# Designing a minibinder against RlpA

Our target is the endolytic peptidoglycan transglycosylase RlpA, from Pseudomonadota: MPPSRLRARLALVLAPFVLASCTQVNPRHDGTREAPLNCTQARHYQEAGTASWYGREHHGRRTASGQTFNMHGLTAAHRTLPFGSRIRVTNVGNGRSVVLTVNDRGPFIKGRFLDVSYRAARDLDFVRAGITRVKVEAVHAC

We start from this 83-residue minibinder: EDDFDLTFRLIKEEKYPSPADLDLYSEVLAEDGASEELLDLLKNYREKSVDYGEAGDDAALKKAYDEFVARFKEILEARKAAQ

A model of the two together, with the target as the first chain:
Amino acid sequence: MPPSRLRARLALVLAPFVLASCTQVNPRHDGTREAPLNCTQARHYQEAGTASWYGREHHGRRTASGQTFNMHGLTAAHRTLPFGSRIRVTNVGNGRSVVLTVNDRGPFIKGRFLDVSYRAARDLDFVRAGITRVKVEAVHAC
Amino acid sequence: EDDFDLTFRLIKEEKYPSPADLDLYSEVLAEDGASEELLDLLKNYREKSVDYGEAGDDAALKKAYDEFVARFKEILEARKAAQ
Repeated sequence: MPPSRLRARLALVLAPFVLASCTQVNPRHDGTREAPLNCTQARHYQEAGTASWYGREHHGRRTASGQTFNMHGLTAAHRTLPFGSRIRVTNVGNGRSVVLTVNDRGPFIKGRFLDVSYRAARDLDFVRAGITRVKVEAVHAC
Repeated sequence: EDDFDLTFRLIKEEKYPSPADLDLYSEVLAEDGASEELLDLLKNYREKSVDYGEAGDDAALKKAYDEFVARFKEILEARKAAQ
């Protein structure tokens, strides 16, 4: 049986017990959890990569920080930045920039390192494209 | 659970998949030999989801999503019946 190409695209590393139980997992949300950056690392954080935005189905749900996701807020999901970190996100393709607050974990999909709110995707002008190249730099952390 | 079944489960659990997710699903399912009908279904919903989302037309978006899920299910059932 050929390996799942979809699971290979998702950053899925689960505890052996879960895999052995044959429990159906959601690889978009059950992916690898990395240790958070410490405050020194977070204050100097810079990275370039691919961002996406996450859709209306998340609106009203709790984020990993325990906040209620508001798709019209200026927020982001990141795997390791401390919750509450403020980051400047610049769309490399058009130079638009926005400051977002990290309040969620993820994305757990290979090739994406940042998910932004719908509002942020509008302000950065990539809603229809779905993804864009961005540069991220810390403005305030911890 | 193969990629077709996994994709359908993710679409139902997450609801309203984003353009980035739809593009990922289209890429993976095309590599796995999905029919042109299924790939067109993903593309057409992708376009409607952005159009209705930007228009703020929640009723049209819900209708488009429900029709998308229903048709996806029918295609999967037909695929299984043909094995």

The site combines the target's N-terminal stretch, around R5, L6, R7 and R9, with a surface that includes W53, R56, R112, Y118 and R128. It is rich in arginine, and the binder meets it with acidic and nonpolar side chains spread over four helices.

All the structures and binding effects here are inferred by computation, and none has been observed experimentally. We compare each variant with the baseline, the best design so far.

## D to N at position 3, E to D at position 27

With these two mutations, predicted binding is sharply reduced. The binder's D3 hydrogen-bonds to the target's S4 and the backbone of its R5 and L6, while E27 forms a salt bridge with target R9. Neither replacement keeps a steady contact, and the pose shifts. Asparagine removes a charge and aspartate shortens a reach; either could be responsible.

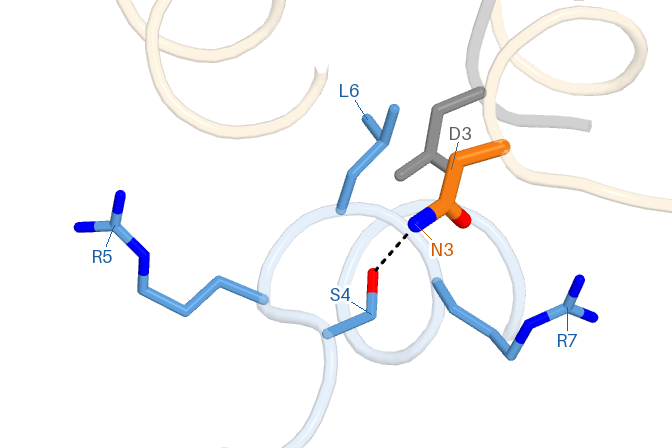
D to N at position 3 beside target S4, R5, L6 and R7, with the old side chain gray, the new one orange and the target blue. Here and below, any dashes link polar atoms that lie close in one sampled model; a bond that most other predictions lack is treated as absent in the text.

## E to W at position 27

Tryptophan here is predicted to impair binding severely. The salt bridge from E27 to the target's R9 cannot survive this mutation, and the complex has no reliable pose. The lost charge, the added bulk or both may be the cause.

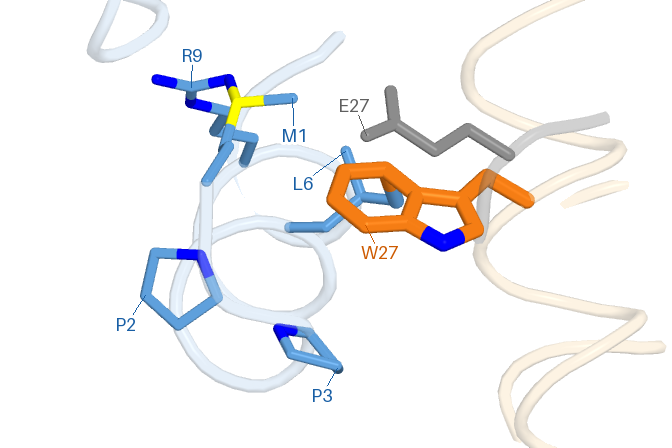
E to W at position 27, with target L6 and R9.

## R to L at position 9

The modelled interaction gets much weaker. The binder's R9 lies near the target's like-charged R7, but it also rests against target Q24 and hydrogen-bonds to the backbone of V25. Leucine contacts target L10 instead, and the binder's E1 loses its salt bridge to target R7. Removing a repulsion apparently does not pay for the polar contacts given up.

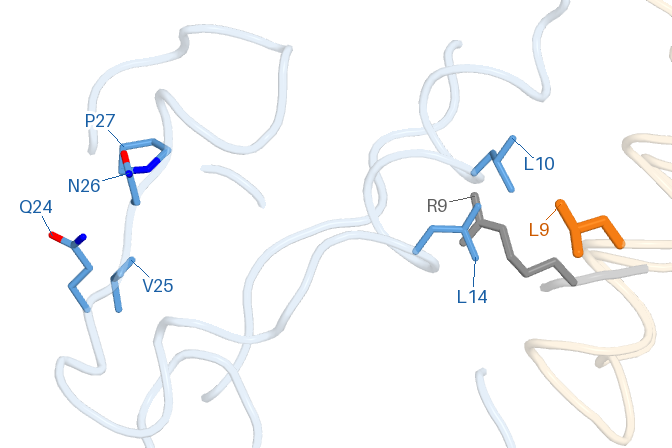
R to L at position 9, with target L10, Q24 and V25.

## L to A at position 6, E to Y at position 14

Together, these mutations are predicted to be highly damaging. In the baseline, binder L6 sits against the target's L6 and R7, and binder E14 hydrogen-bonds to target N26 and H29. Alanine offers less nonpolar surface and tyrosine swaps a carboxylate for a ring, but with no dependable pose we cannot separate their effects.

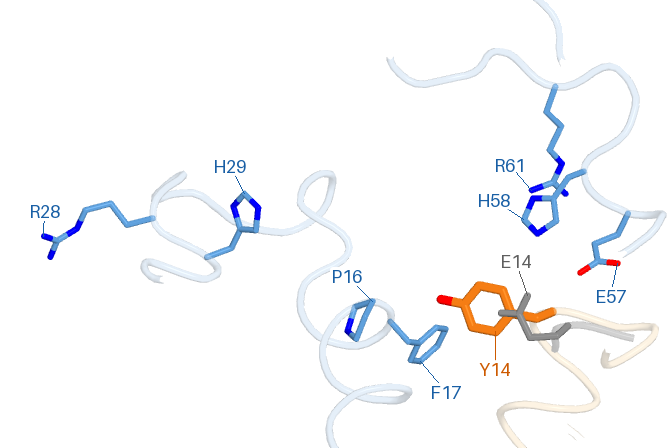
E to Y at position 14, with target R28, H29 and E57.

## R to Y at position 9

Predicted binding is reduced, though less than with leucine. Tyrosine stays against the target's Q24 and hydrogen-bonds to its backbone, replacing arginine's bond to V25. Keeping a polar contact may soften the loss. Still, the bridge from binder E1 to target R7 disappears again, as does the backbone hydrogen bond from binder A20 to target R112.

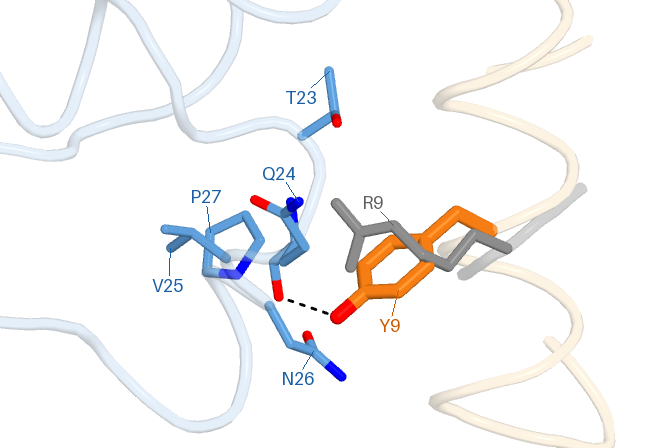
R to Y at position 9, with target Q24 and V25.

## L to D at position 10

The predicted effect is strongly negative. The binder's L10 lies against the target's R28, so an acid might seem a natural partner, yet no credible pose emerges. Arginine also has a hydrocarbon stem, which leucine may cover better than a short, charged aspartate can.

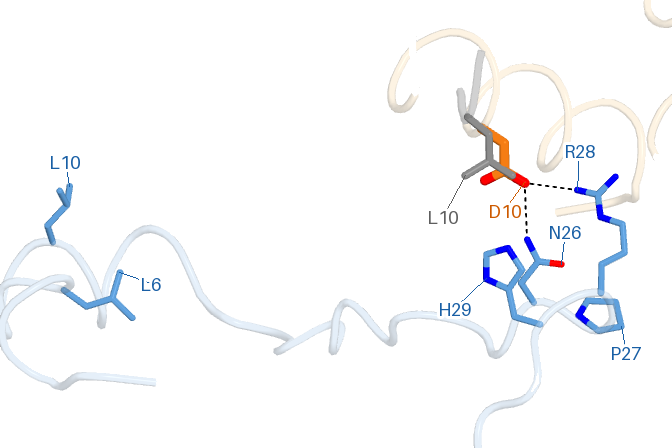
L to D at position 10, with target P27 and R28.

## E to L at position 31, R to K at position 46

This pair makes the modelled interaction far weaker. L31 still lies against the target's R5, as E31 does, but without a complementary charge. The binder's R46 hydrogen-bonds to the backbone of target R128 and A129, whereas lysine only grazes R128. Arginine's broad, multi-donor tip may suit that backbone better, although the leucine could also contribute.

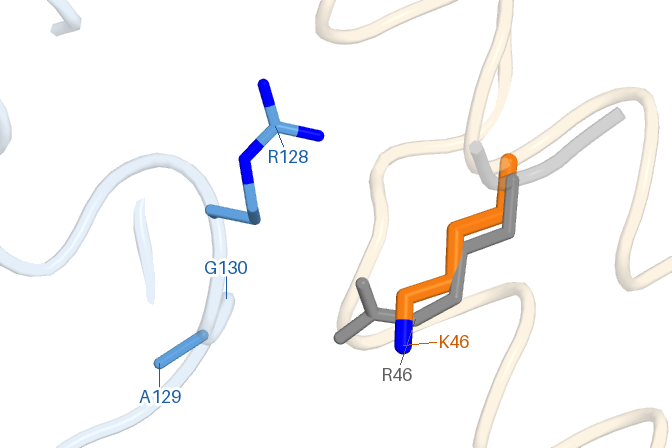
R to K at position 46, with target R128, A129 and G130.

## S to A at position 18, Y to H at position 52

Predicted binding is improved. The binder's loop residue S18 only brushes the target's W53, while alanine settles against it, and binder Y16 and E14 gain packing with target R56 and E57, respectively. Position 52 has no steady target contact with either residue. A methyl group against an aromatic ring is a plausible explanation, but histidine could act indirectly. Both mutations go into the new baseline.

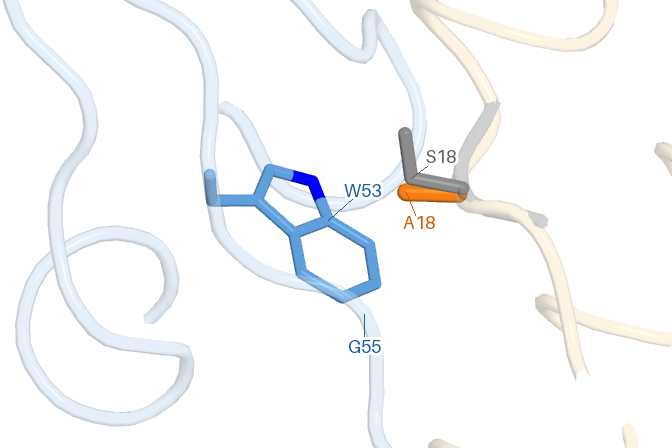
S to A at position 18, with target W53 and G55.

## D to F at position 2, K to Y at position 15

These two loop mutations are predicted to impair binding greatly, and the pose becomes uncertain. The binder's D2 has no steady target contact, and K15 hardly reaches the target's E57. Such sparse contacts do not explain the loss.

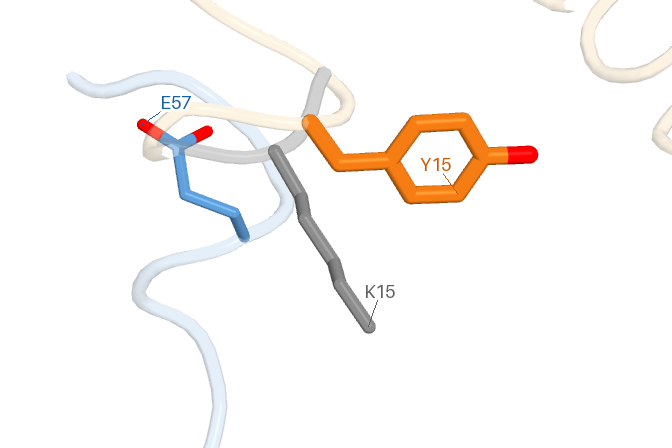
K to Y at position 15, with target E57.

## D to Q at position 3

Glutamine is predicted to be very damaging. It leaves D3's hydrogen bonds with target S4, R5 and L6 for one to the backbone of V25. The binder's L6 also changes partners, from target L6 and R7 to Q24 and N26. Aspartate seems to hold this end in place by capping the start of the target's helix, where exposed backbone NH groups favor a short, negative side chain.

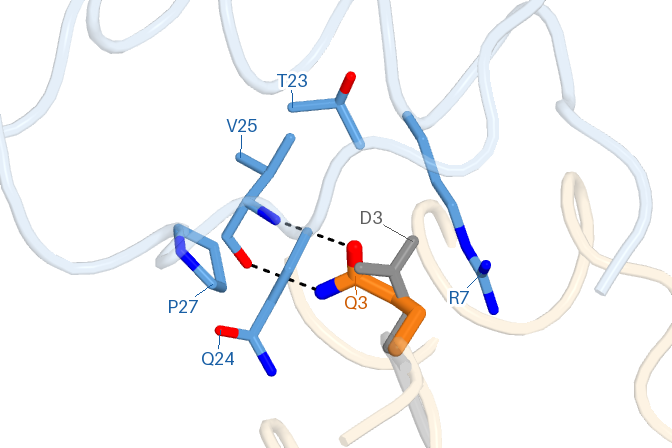
D to Q at position 3, with the old binder laid onto the new pose and target R7, Q24 and V25 shown.

## V to L at position 50

Predicted binding is essentially unchanged. Leucine keeps valine's contact with the target's R128 and adds V127. The binder's E54 gains a salt bridge to target R128 but loses its hydrogen bond to Y118, and the bond from binder A20 to target R112 goes too. Gains and losses appear to balance, and the baseline keeps valine.

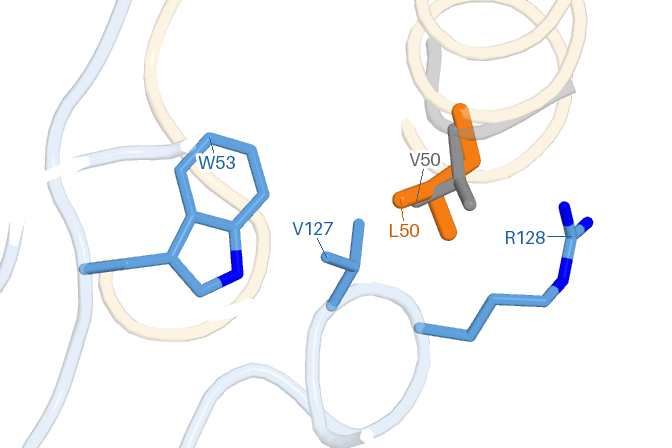
V to L at position 50, with target W53, V127 and R128.

## T to S at position 7, E to R at position 54

Here the predicted effect is heavily negative, with no trustworthy pose. The binder's T7 has only a glancing contact with target L6, but E54 hydrogen-bonds to target Y118 and rests on V127. Placing a positive charge near the target's R122 and R128 is the likelier problem, though the serine is not tested separately.

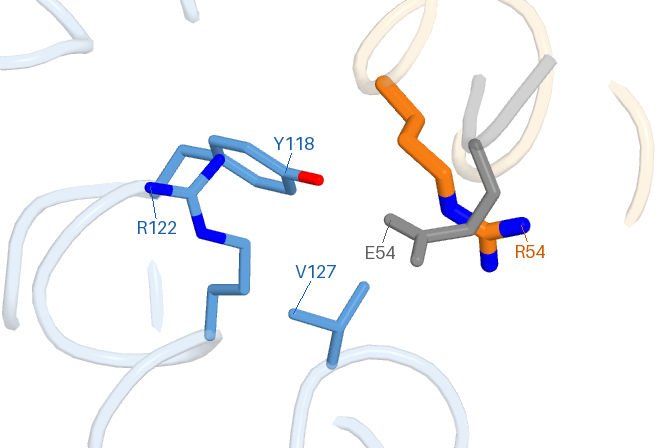
E to R at position 54, with target Y118, R122 and V127.

## L to M at position 24, E to R at position 47

The modelled interaction gets weaker. Methionine preserves leucine's contacts with the target's L6 and R9. At binder position 47, however, a salt bridge to target R128 gives way to a marginal contact between two arginines. That points toward the charge reversal, without clearing the methionine.

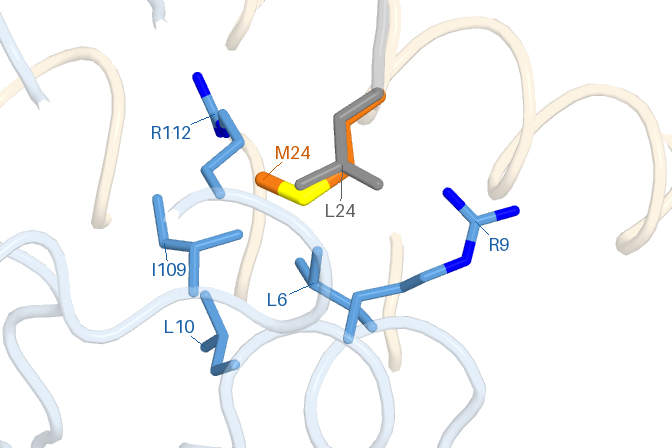
L to M at position 24, with target L6, R9 and I109.

## L to I at position 6, L to S at position 10

Predicted binding falls steeply. In the current baseline, binder L6 contacts target L6 and R7, and binder L10 contacts target P27; the variant has no convincing pose. Isoleucine changes the shape, and serine removes nonpolar surface. Every variant that replaces either leucine fares badly, suggesting that this face of the first helix depends on well-fitted hydrophobic side chains.

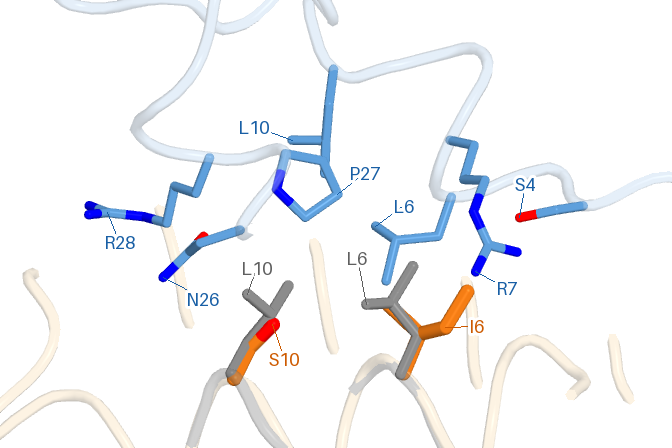
L to I at position 6 and L to S at position 10, laid onto the earlier design's pose, with target L6, R7 and P27.

## D to E at position 51

Adding this one methylene is predicted to impair binding substantially. The binder's D51 forms a salt bridge with the target's R128, but glutamate finds no steady partner, and binder Y16 loses its contact with target R56. Since the charge is the same, the bridge probably depends on side-chain length.

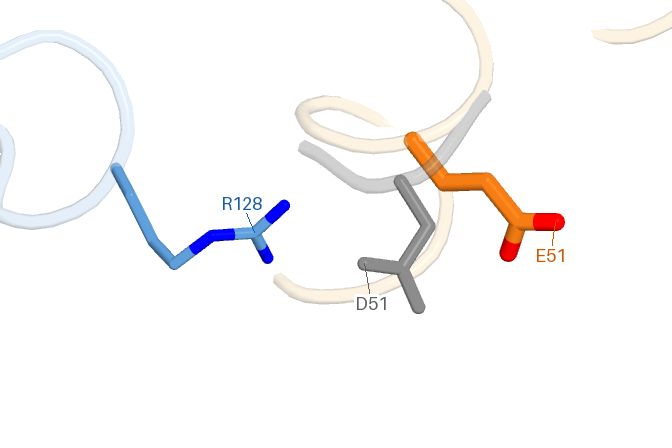
D to E at position 51, with target R128.

## K to R at position 15, Y to F at position 25

The modelled interaction becomes much weaker. R15 loses lysine's faint contact with the target's E57, while F25 rests on target L6 just as tyrosine does. Elsewhere, binder H52 gains a contact with target R56, but Y16 loses its own, and binder A18 leaves target W53. The loop may be disturbed, though the local contacts do not tell us which mutation matters.

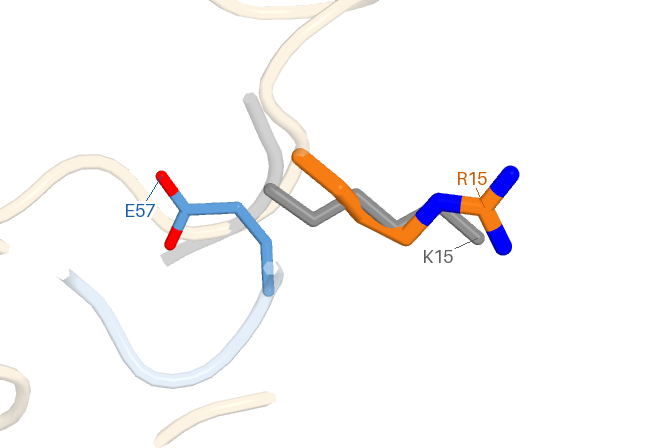
K to R at position 15, with target E57.

## D to F at position 3, V to I at position 50

The combination is predicted to be severely damaging, and no reliable pose is found. Phenylalanine cannot accept the hydrogen bonds that binder D3 takes from target S4, R5 and L6, which fits the other losses at this position. Isoleucine, replacing the valine against target R128, may add its own cost, since it branches differently from the tolerated leucine.

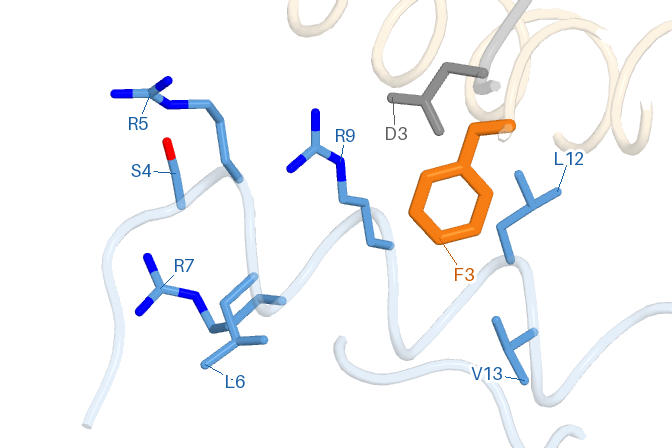
D to F at position 3, with target S4, R5, L6 and R7.

## G to L at position 53

This mutation is predicted to be advantageous. The binder's G53, on its third helix, scarcely contacts the target's R56 and Y118. Leucine reaches both target W53 and Y118, probably filling a space that glycine leaves empty; it also generally suits a helix better. Binder E14 moves out of contact with the like-charged target E57. This variant becomes the baseline.

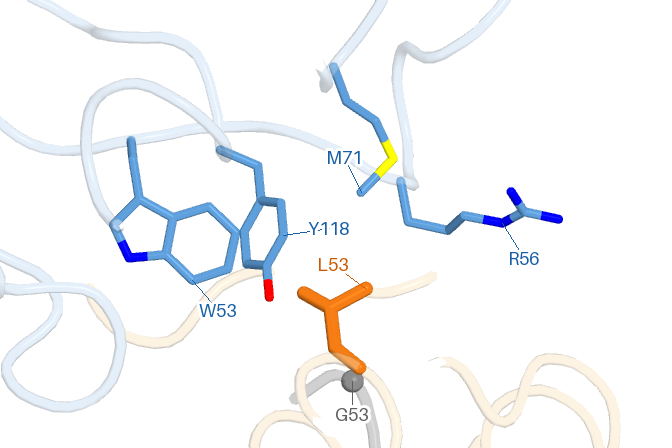
G to L at position 53, with target W53, R56, M71 and Y118.

## The resulting design and what the target favors

The best design overall carries S to A at position 18, Y to H at position 52 and G to L at position 53. Its predicted binding is greatly improved over the start, and its interface is modelled with confidence.

Its sequence is: EDDFDLTFRLIKEEKYPAPADLDLYSEVLAEDGASEELLDLLKNYREKSVDHLEAGDDAALKKAYDEFVARFKEILEARKAAQ

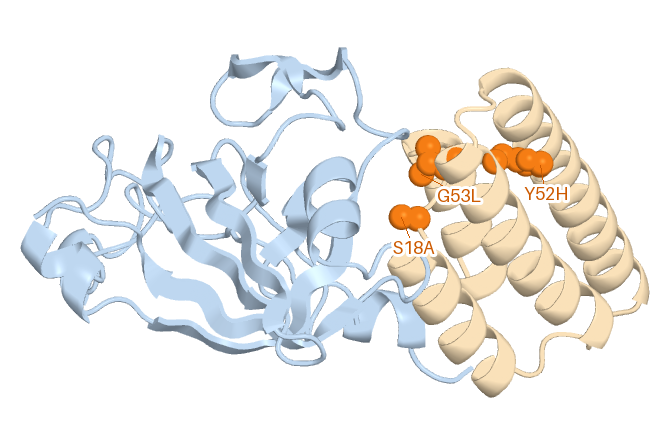
The whole final complex, with the target pale blue, the binder pale orange and the side chains that differ from the start as orange spheres.

At the target's N-terminal helix, the predictions favor a capping aspartate at binder position 3 and nonpolar contact with target L6 from binder L6, L24, Y25 and V28. Around these, binder E1 pairs with target R7, E27 with R9, and E31 and D32 with R5.

On the other patch, they favor nonpolar side chains against the target's W53 and Y118. Leucine at binder position 53 has the clearest support, while alanine at 18 is tested only alongside histidine at 52. Acids again meet arginines: binder D21 pairs with target R112, E47 and D51 with R128, E54 with R122, and D58 with R56. Binder R46 bonds to the target's backbone, and position 50 accepts valine or leucine.

The predictions argue against reversing those acidic charges, lengthening the aspartates at binder positions 3 and 51, or putting tryptophan at 27. They also favor keeping binder R9 and L10, although neither has a steady contact in the final model. What this target appears to reward is added nonpolar contact at its aromatic residues, with the existing polar contacts kept in place.